Student: The target is A-type ATP synthase subunit F from Methanosphaera stadtmanae: MKNDIAIMADPDTVTGFMLGGIKSGFPVHNKEEAKTTLKQLVDDEYSIIITTEKIGDELRDDITKYTGSKALPMIIEVPDKSGSHKRETDPMNDLIKRVIGVEMVK

The starting minibinder has 93 residues: SKKFAQKIKMLYELVKAMKLLNKQLEETPVSPYDLPVLAKTGLVAVRAVKKTVKEAEEVLDKDSKKEKKELKKVKKEVKKEWKRFKKNVKKAS

Predicted structure:
Amino acid sequence: MKNDIAIMADPDTVTGFMLGGIKSGFPVHNKEEAKTTLKQLVDDEYSIIITTEKIGDELRDDITKYTGSKALPMIIEVPDKSGSHKRETDPMNDLIKRVIGVEMVK
Amino acid sequence: SKKFAQKIKMLYELVKAMKLLNKQLEETPVSPYDLPVLAKTGLVAVRAVKKTVKEAEEVLDKDSKKEKKELKKVKKEVKKEWKRFKKNVKKAS
Repeated sequence: MKNDIAIMADPDTVTGFMLGGIKSGFPVHNKEEAKTTLKQLVDDEYSIIITTEKIGDELRDDITKYTGSKALPMIIEVPDKSGSHKRETDPMNDLIKRVIGVEMVK
Repeated sequence: SKKFAQKIKMLYELVKAMKLLNKQLEETPVSPYDLPVLAKTGLVAVRAVKKTVKEAEEVLDKDSKKEKKELKKVKKEVKKEWKRFKKNVKKAS
């Protein structure tokens, strides 16, 4: 049973996250590779799977199938490097502020 | 009840994910590239925790001291990891 975080994405995105410290990277080059890789990550019981919004859109049905009524895996979609996000600084700062301001259940 | 036990199991799975996030933030210098995705993951996790706690409370046997104790125990674990996560994110930001 694995308790790891994985990144499944285009090779450039995988490289960026692994340079930042994510230890399990799974580069994929097309939809069929992505479908096979996602199934492997689920079968290997990865707790957190990071992917891109592009791959998430391509694999929407598979993701829904694997995450429907279960707590794990958590599949997190990020913009890929080709995303032109003129507000990237604002969304990132807002994310950090939201984390700090969120209160847990009583 | 079977539904209550399922919700408790889901909460412990979410605690496991939160502990993994905390380990990632504490053991590896956090790059500016990684911090937003780790923060987003925590927000998704806390949303799932809140939903699952509400669902557990809806199916809780009000007369069962055992089920009340189980829910209280896992809520305590969740609160601990969330406080740890907020500290880690603030430190890294």

Where do they meet?

Tutor: Binder helix 1 lies against target I5, I48, A71 and L72. Helix 2 covers hydrophobic strand residues, including target I50, M74 and I76, while helix 3 follows the target from I96 to K106. All structures and outcomes here are computed predictions, not measurements.

Student: Does the first step, K16D/L20I/V78F, bind more tightly or more loosely than the start?

Tutor: More tightly, in the prediction, so it becomes the running best. I20 trades target N3 for I48 while keeping D4 and I5, which may seat its branched side chain better. D16 gives up the lysine's glancing contacts, and F78 stays on target M104. No single mutation can take the credit.

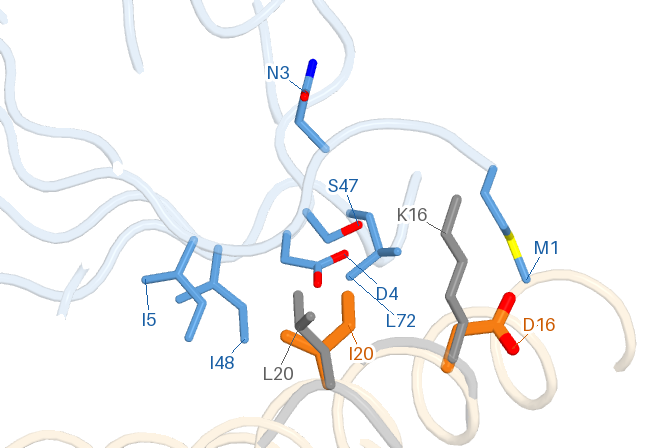
L20I and K16D near target D4, I5, I48 and L72, with old side chains gray, new ones orange and target residues blue. The close-ups each come from a single predicted structure, whose polar contacts are dashed; some don't hold up in repeat predictions, and the text doesn't count them.

Student: Is Y33F predicted to be the better binder?

Tutor: No, predicted comparable, so Y33 stays. This loop tyrosine rests on target G16 and F17, whereas phenylalanine only grazes F17. The hydroxyl seems to contribute little.

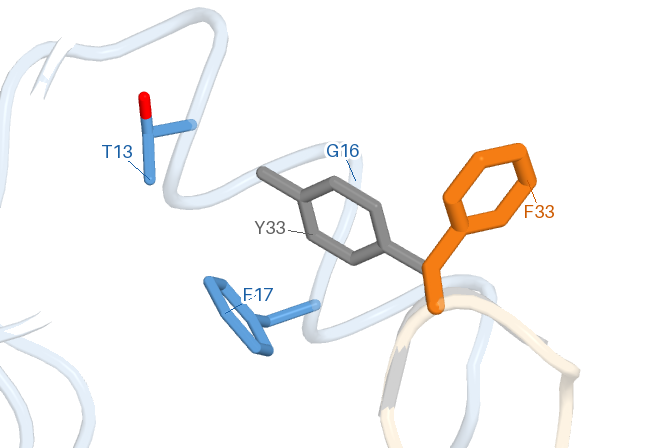
Y33F beside target T13, G16 and F17.

Student: Would binding be better or worse after A48N?

Tutor: Slightly better, as modelled, and N48 is carried forward. Neither residue at this helix 2 position keeps hold of the target, so the contacts do not explain the gain.

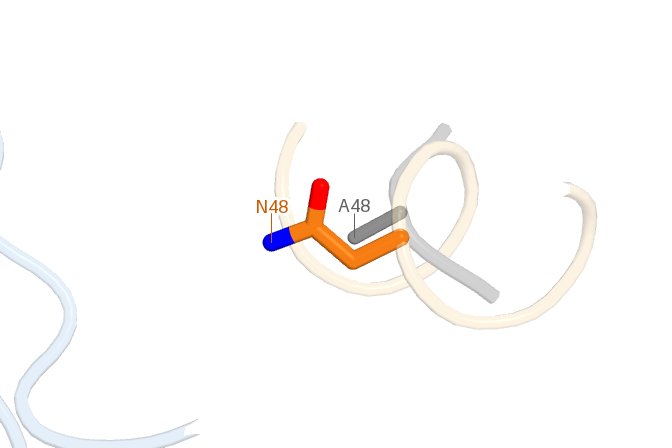
A48N, with no target residue near enough to draw.

Student: Does P36W/A39V/K40R tighten or loosen binding?

Tutor: It is predicted to loosen it. In helix 2, W36 spreads beyond target M92 to V78, P79, T89 and L95, and V39 stays on L95. R40 keeps the hydrogen bond to target E77's backbone but leaves I76. That loss or the tryptophan's bulk could be responsible.

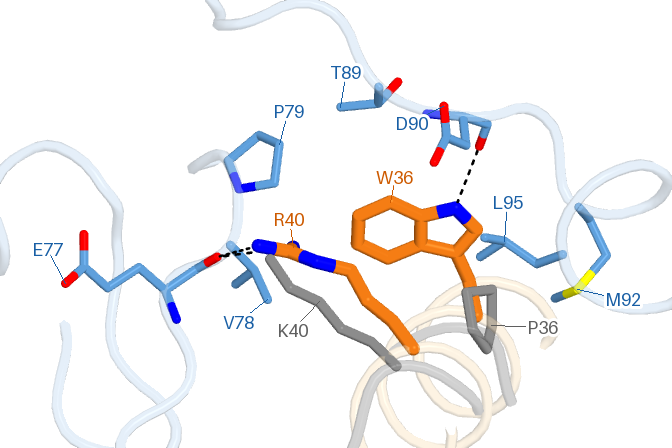
P36W and K40R among target E77, V78, P79, M92 and L95.

Student: Is M10F/P32D/V49I predicted to improve on the running best?

Tutor: No, predicted worse. F10 adds target K70 to its A71 contact, loop position 32 still has no steady partner, and position 49 still only brushes target M104. A salt bridge from binder K86 to target E103 disappears, but the local contacts offer no clear cause.

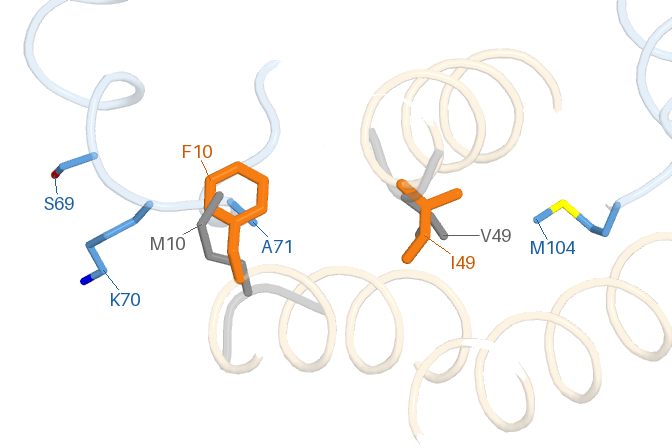
M10F and V49I with target S69, K70, A71 and M104.

Student: Better or worse after V46E/K79Q/V89Y?

Tutor: Worse, by prediction. E46 loses target M104, Q79 loses both M104 and K106, and Y89 swaps target V99 for I100 while keeping I96. Charged and polar replacements plausibly suit the greasy methionine poorly, though the three effects cannot be separated.

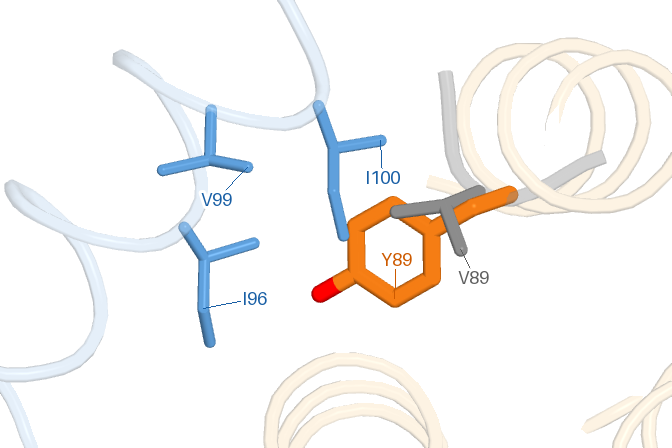
V89Y beside target I96, V99 and I100.

Student: Does I20K/P32Y bind more tightly or more loosely?

Tutor: Far more loosely, as computed. K20 forms a salt bridge with target D4 but abandons I5 and I48, and binder L21 and Q24 lose their packing there too. Y32 gains contact with target G20 and G21. The new interactions apparently cannot replace the hydrophobic ones.

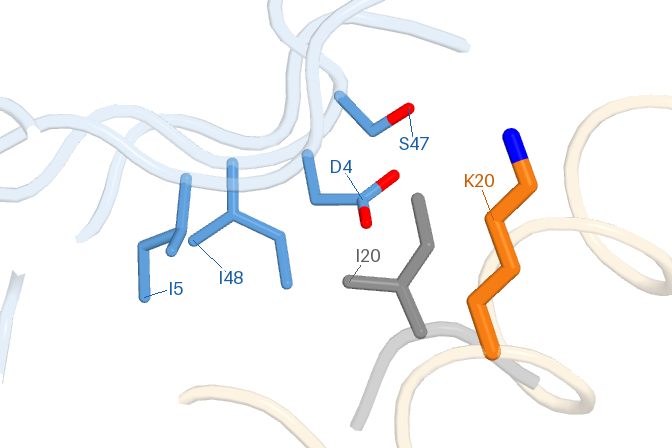
I20K near target D4, I5, S47 and I48.

Student: Is F85L expected to be the better binder?

Tutor: No, predicted worse. In helix 3, F85 leans on target V99, and leucine loses that contact. Both are hydrophobic, so the ring's reach probably matters.

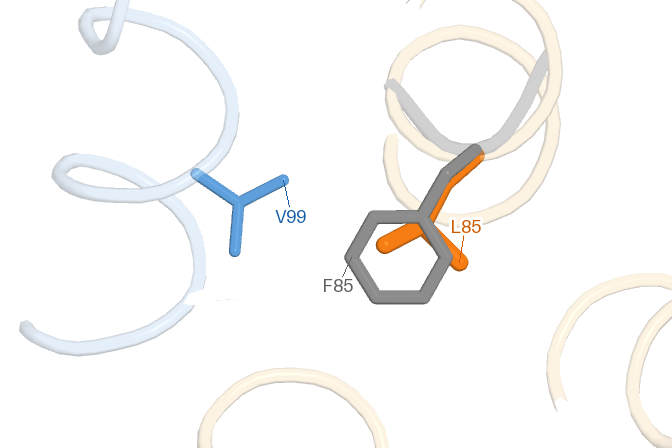
F85L beside target V99.

Student: Would the binder bind better or worse after E13N/A45I/K79Q?

Tutor: Far worse, in the prediction. In the running best, E13 touches target A71 and L72 and hydrogen-bonds to the A71 backbone, A45 meets target M74, and K79 lies on target M104 and K106. The variant cannot be placed reliably on the target, so its contacts and the cause are unknown.

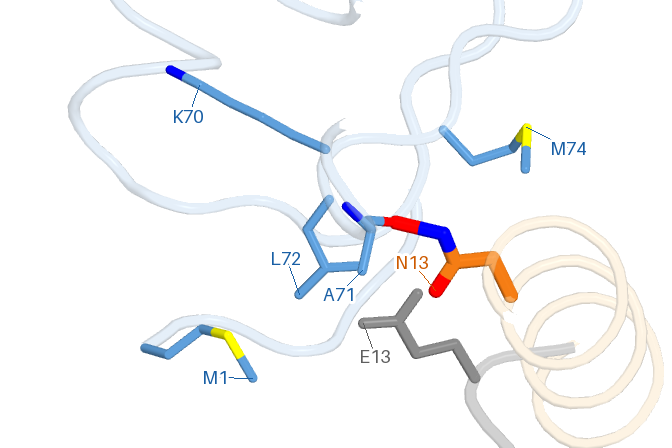
E13N with target K70, A71, L72 and M74.

Student: Is binding tighter or looser with K50S/K79L?

Tutor: Neither; it is expected to bind about as well, and is not kept. Position 50 only skims the target's tail before and after. L79 leaves target K106 but retains M104, suggesting that a nonpolar chain can stand in for lysine's hydrocarbon stem.

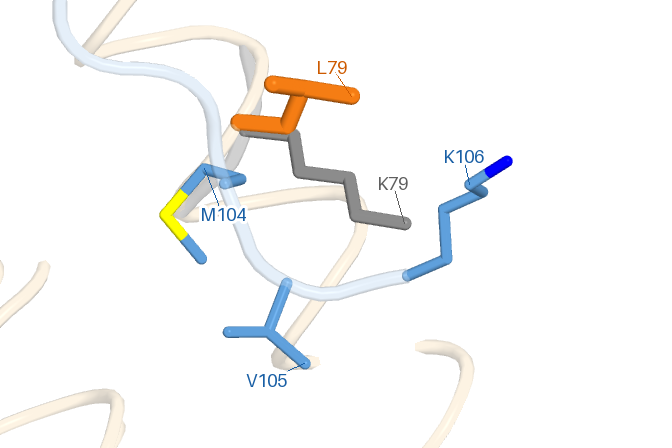
K79L near target M104, V105 and K106.

Student: Is I20F predicted to be an improvement?

Tutor: No, predicted far worse. F20 still touches target D4, I5 and I48 and adds N3, but binder Q24 loses its contact with target I5 and its hydrogen bond to G21. The ring may be too bulky here, dislodging its neighbour.

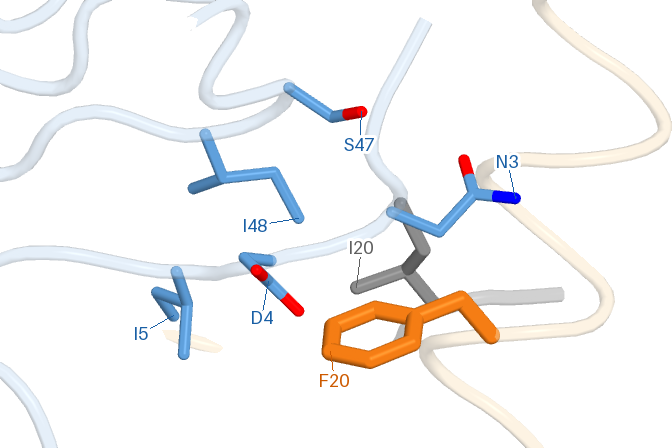
I20F among target N3, D4, I5 and I48.

Student: Would the binder do better or worse after D34V/T41I?

Tutor: Better, as modelled, and both helix 2 mutations join the running best. V34 gives up a hydrogen bond to target G21's backbone, keeps G20, and gains F17 and I22. I41 adds target I50 to I48, M74 and I76. Each replaces a polar group facing a hydrophobic surface, which likely explains their joint gain.

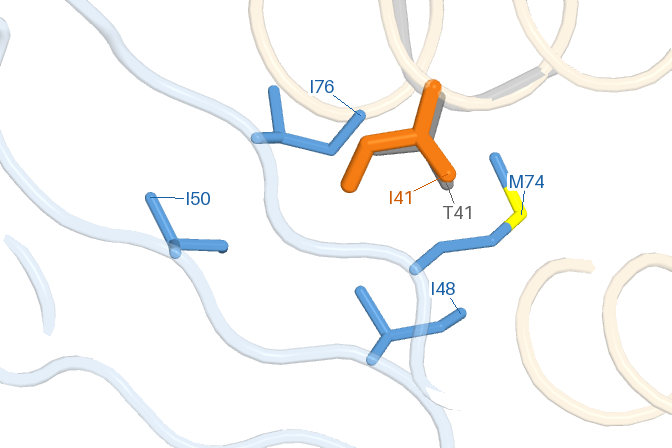
T41I against target I48, I50, M74 and I76.

Student: Does M10K/P36M/A39I bind more tightly or more loosely than that?

Tutor: Neither; predicted binding is similar, so the running best stands. K10 stays on target A71, M36 shifts from target M92 and I96 to P91 and L95, and I39 keeps L95 but drops I96. It looks like an even exchange.

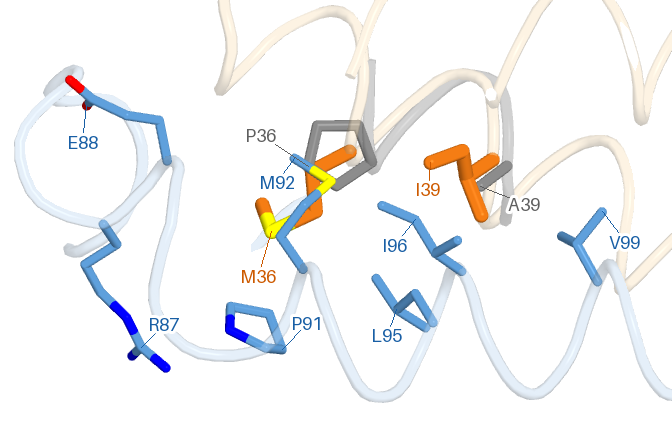
P36M and A39I near target P91, M92, L95 and I96.

Student: Is P36M/A45V predicted to be the better binder?

Tutor: No, predicted comparable, and it is set aside. M36 keeps target M92 and trades I96 for L95, while V45 touches target M74 as alanine does. Modest hydrophobic growth seems tolerated at these positions.

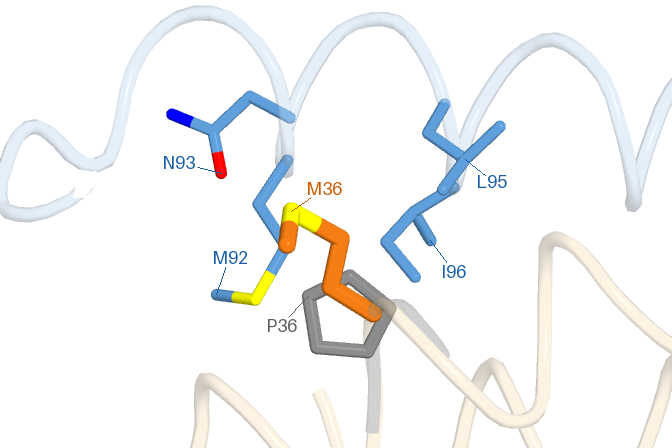
P36M beside target M92, N93, L95 and I96.

Student: Better or worse after M10Q/K23R?

Tutor: Neither, the prediction is similar, so neither is kept. Q10 stays on target A71 and adds a hydrogen bond to the S69 backbone. Binder R23 preserves the lysine's positive charge and its salt bridge with target D4.

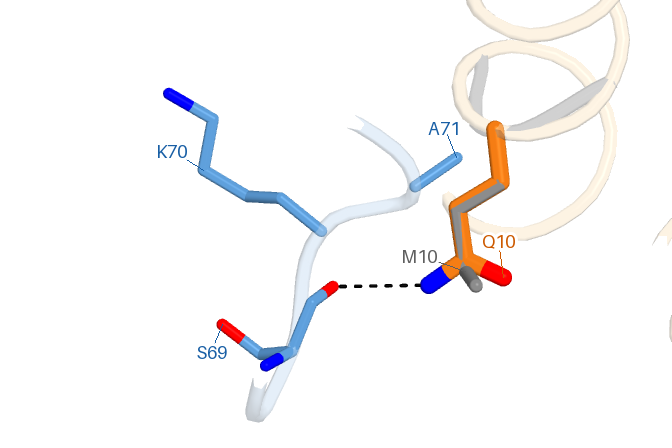
M10Q with target S69, K70 and A71.

Student: Does V34M/K75E tighten or loosen binding?

Tutor: It is expected to loosen it. M34 touches target F17, G20 and I22 just as valine does, while E75 in helix 3 loses a faint contact with target K106. Binder E13 also leaves target A71, and I20 leaves target I5. The longer methionine may shift the binder, but this step does not isolate it.

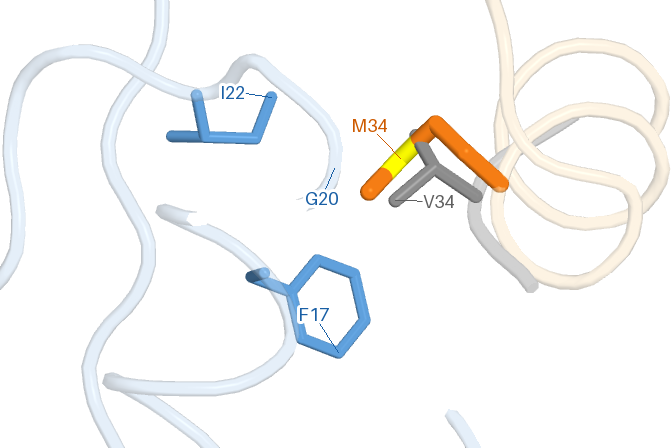
V34M against target F17, G20 and I22.

Student: Is I20M/A39W predicted to beat the running best?

Tutor: No, predicted worse. M20 swaps target I48 for N3. W39 keeps target L95, leaves I96 and extends to R98, V99 and V102. Losing I48 may be the cost, or the large ring may crowd the interface.

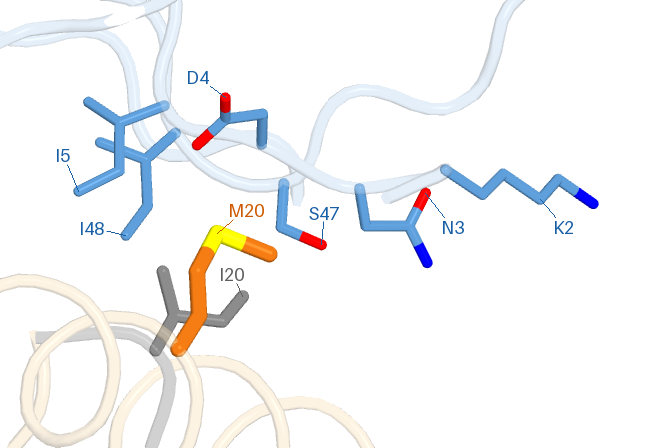
I20M near target N3, D4, I5 and I48.

Student: Would binding be better or worse after M10V/Y33L/K75D?

Tutor: Neither, it is modelled as similar and is not carried forward. V10 only grazes target S69 and A71, L33 covers target G16 and F17 as tyrosine does, and D75 forms a salt bridge with target K106. Position 33 seems not to need a ring, though opposing effects could cancel.

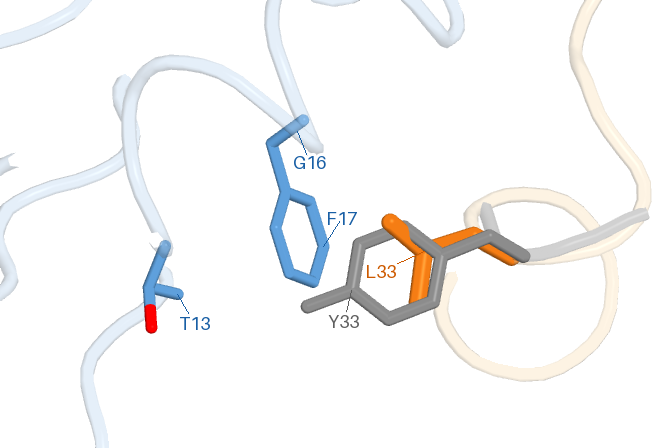
Y33L beside target T13, G16 and F17.

Student: Does the binder hold more tightly or more loosely with K23G?

Tutor: Neither; it is predicted to bind about as well, so the lysine stays. Glycine removes the salt bridge to target D4, while another appears between binder E27 and the target's own K23. The original bridge seems dispensable or replaceable.

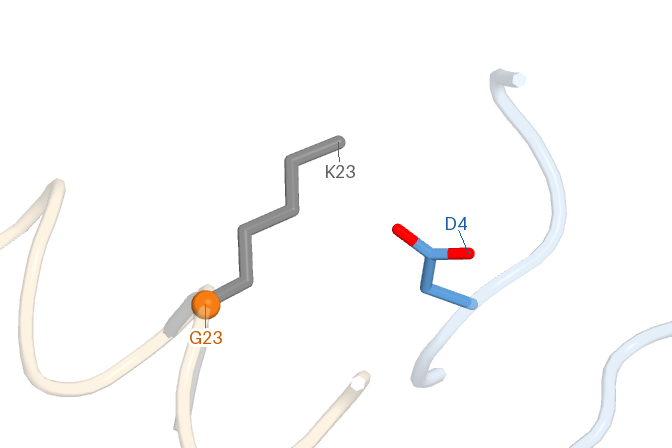
Binder K23G near target D4.

Student: Which design comes out best overall?

Tutor: The one carrying K16D/L20I/D34V/T41I/A48N/V78F: SKKFAQKIKMLYELVDAMKILNKQLEETPVSPYVLPVLAKIGLVAVRNVKKTVKEAEEVLDKDSKKEKKELKKVKKEFKKEWKRFKKNVKKAS

It is predicted to bind far better than the start, with a confidently modelled interface.

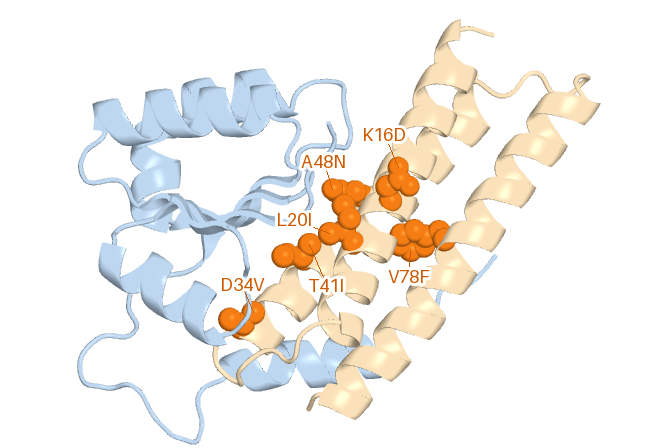
The final complex, with the target pale blue, the binder pale orange and side chains that differ from the start as orange spheres.

Student: So what does this target want from a binder?

Tutor: The predictions favor hydrophobic side chains sized to their sites. Compact, branched ones suit binder position 20 against target I5 and I48, position 34 against target F17 and I22, and position 41 against target I48, I50, M74 and I76, although each gain comes in a group of mutations. Along the target's V99 to M104 stretch, they favor keeping binder F85's ring and probably a nonpolar V46, alongside F78 and W82.

Binder positions 10, 23 and 33 appear more forgiving, and extra salt bridges or hydrogen bonds do not reliably improve predicted binding. The clearest things to avoid are phenylalanine at 20 and leucine at 85. With less certainty, the predictions also argue against charge at 20 or 46, methionine at 20 or 34, tryptophan at 36 or 39, and the combination E13N/A45I/K79Q.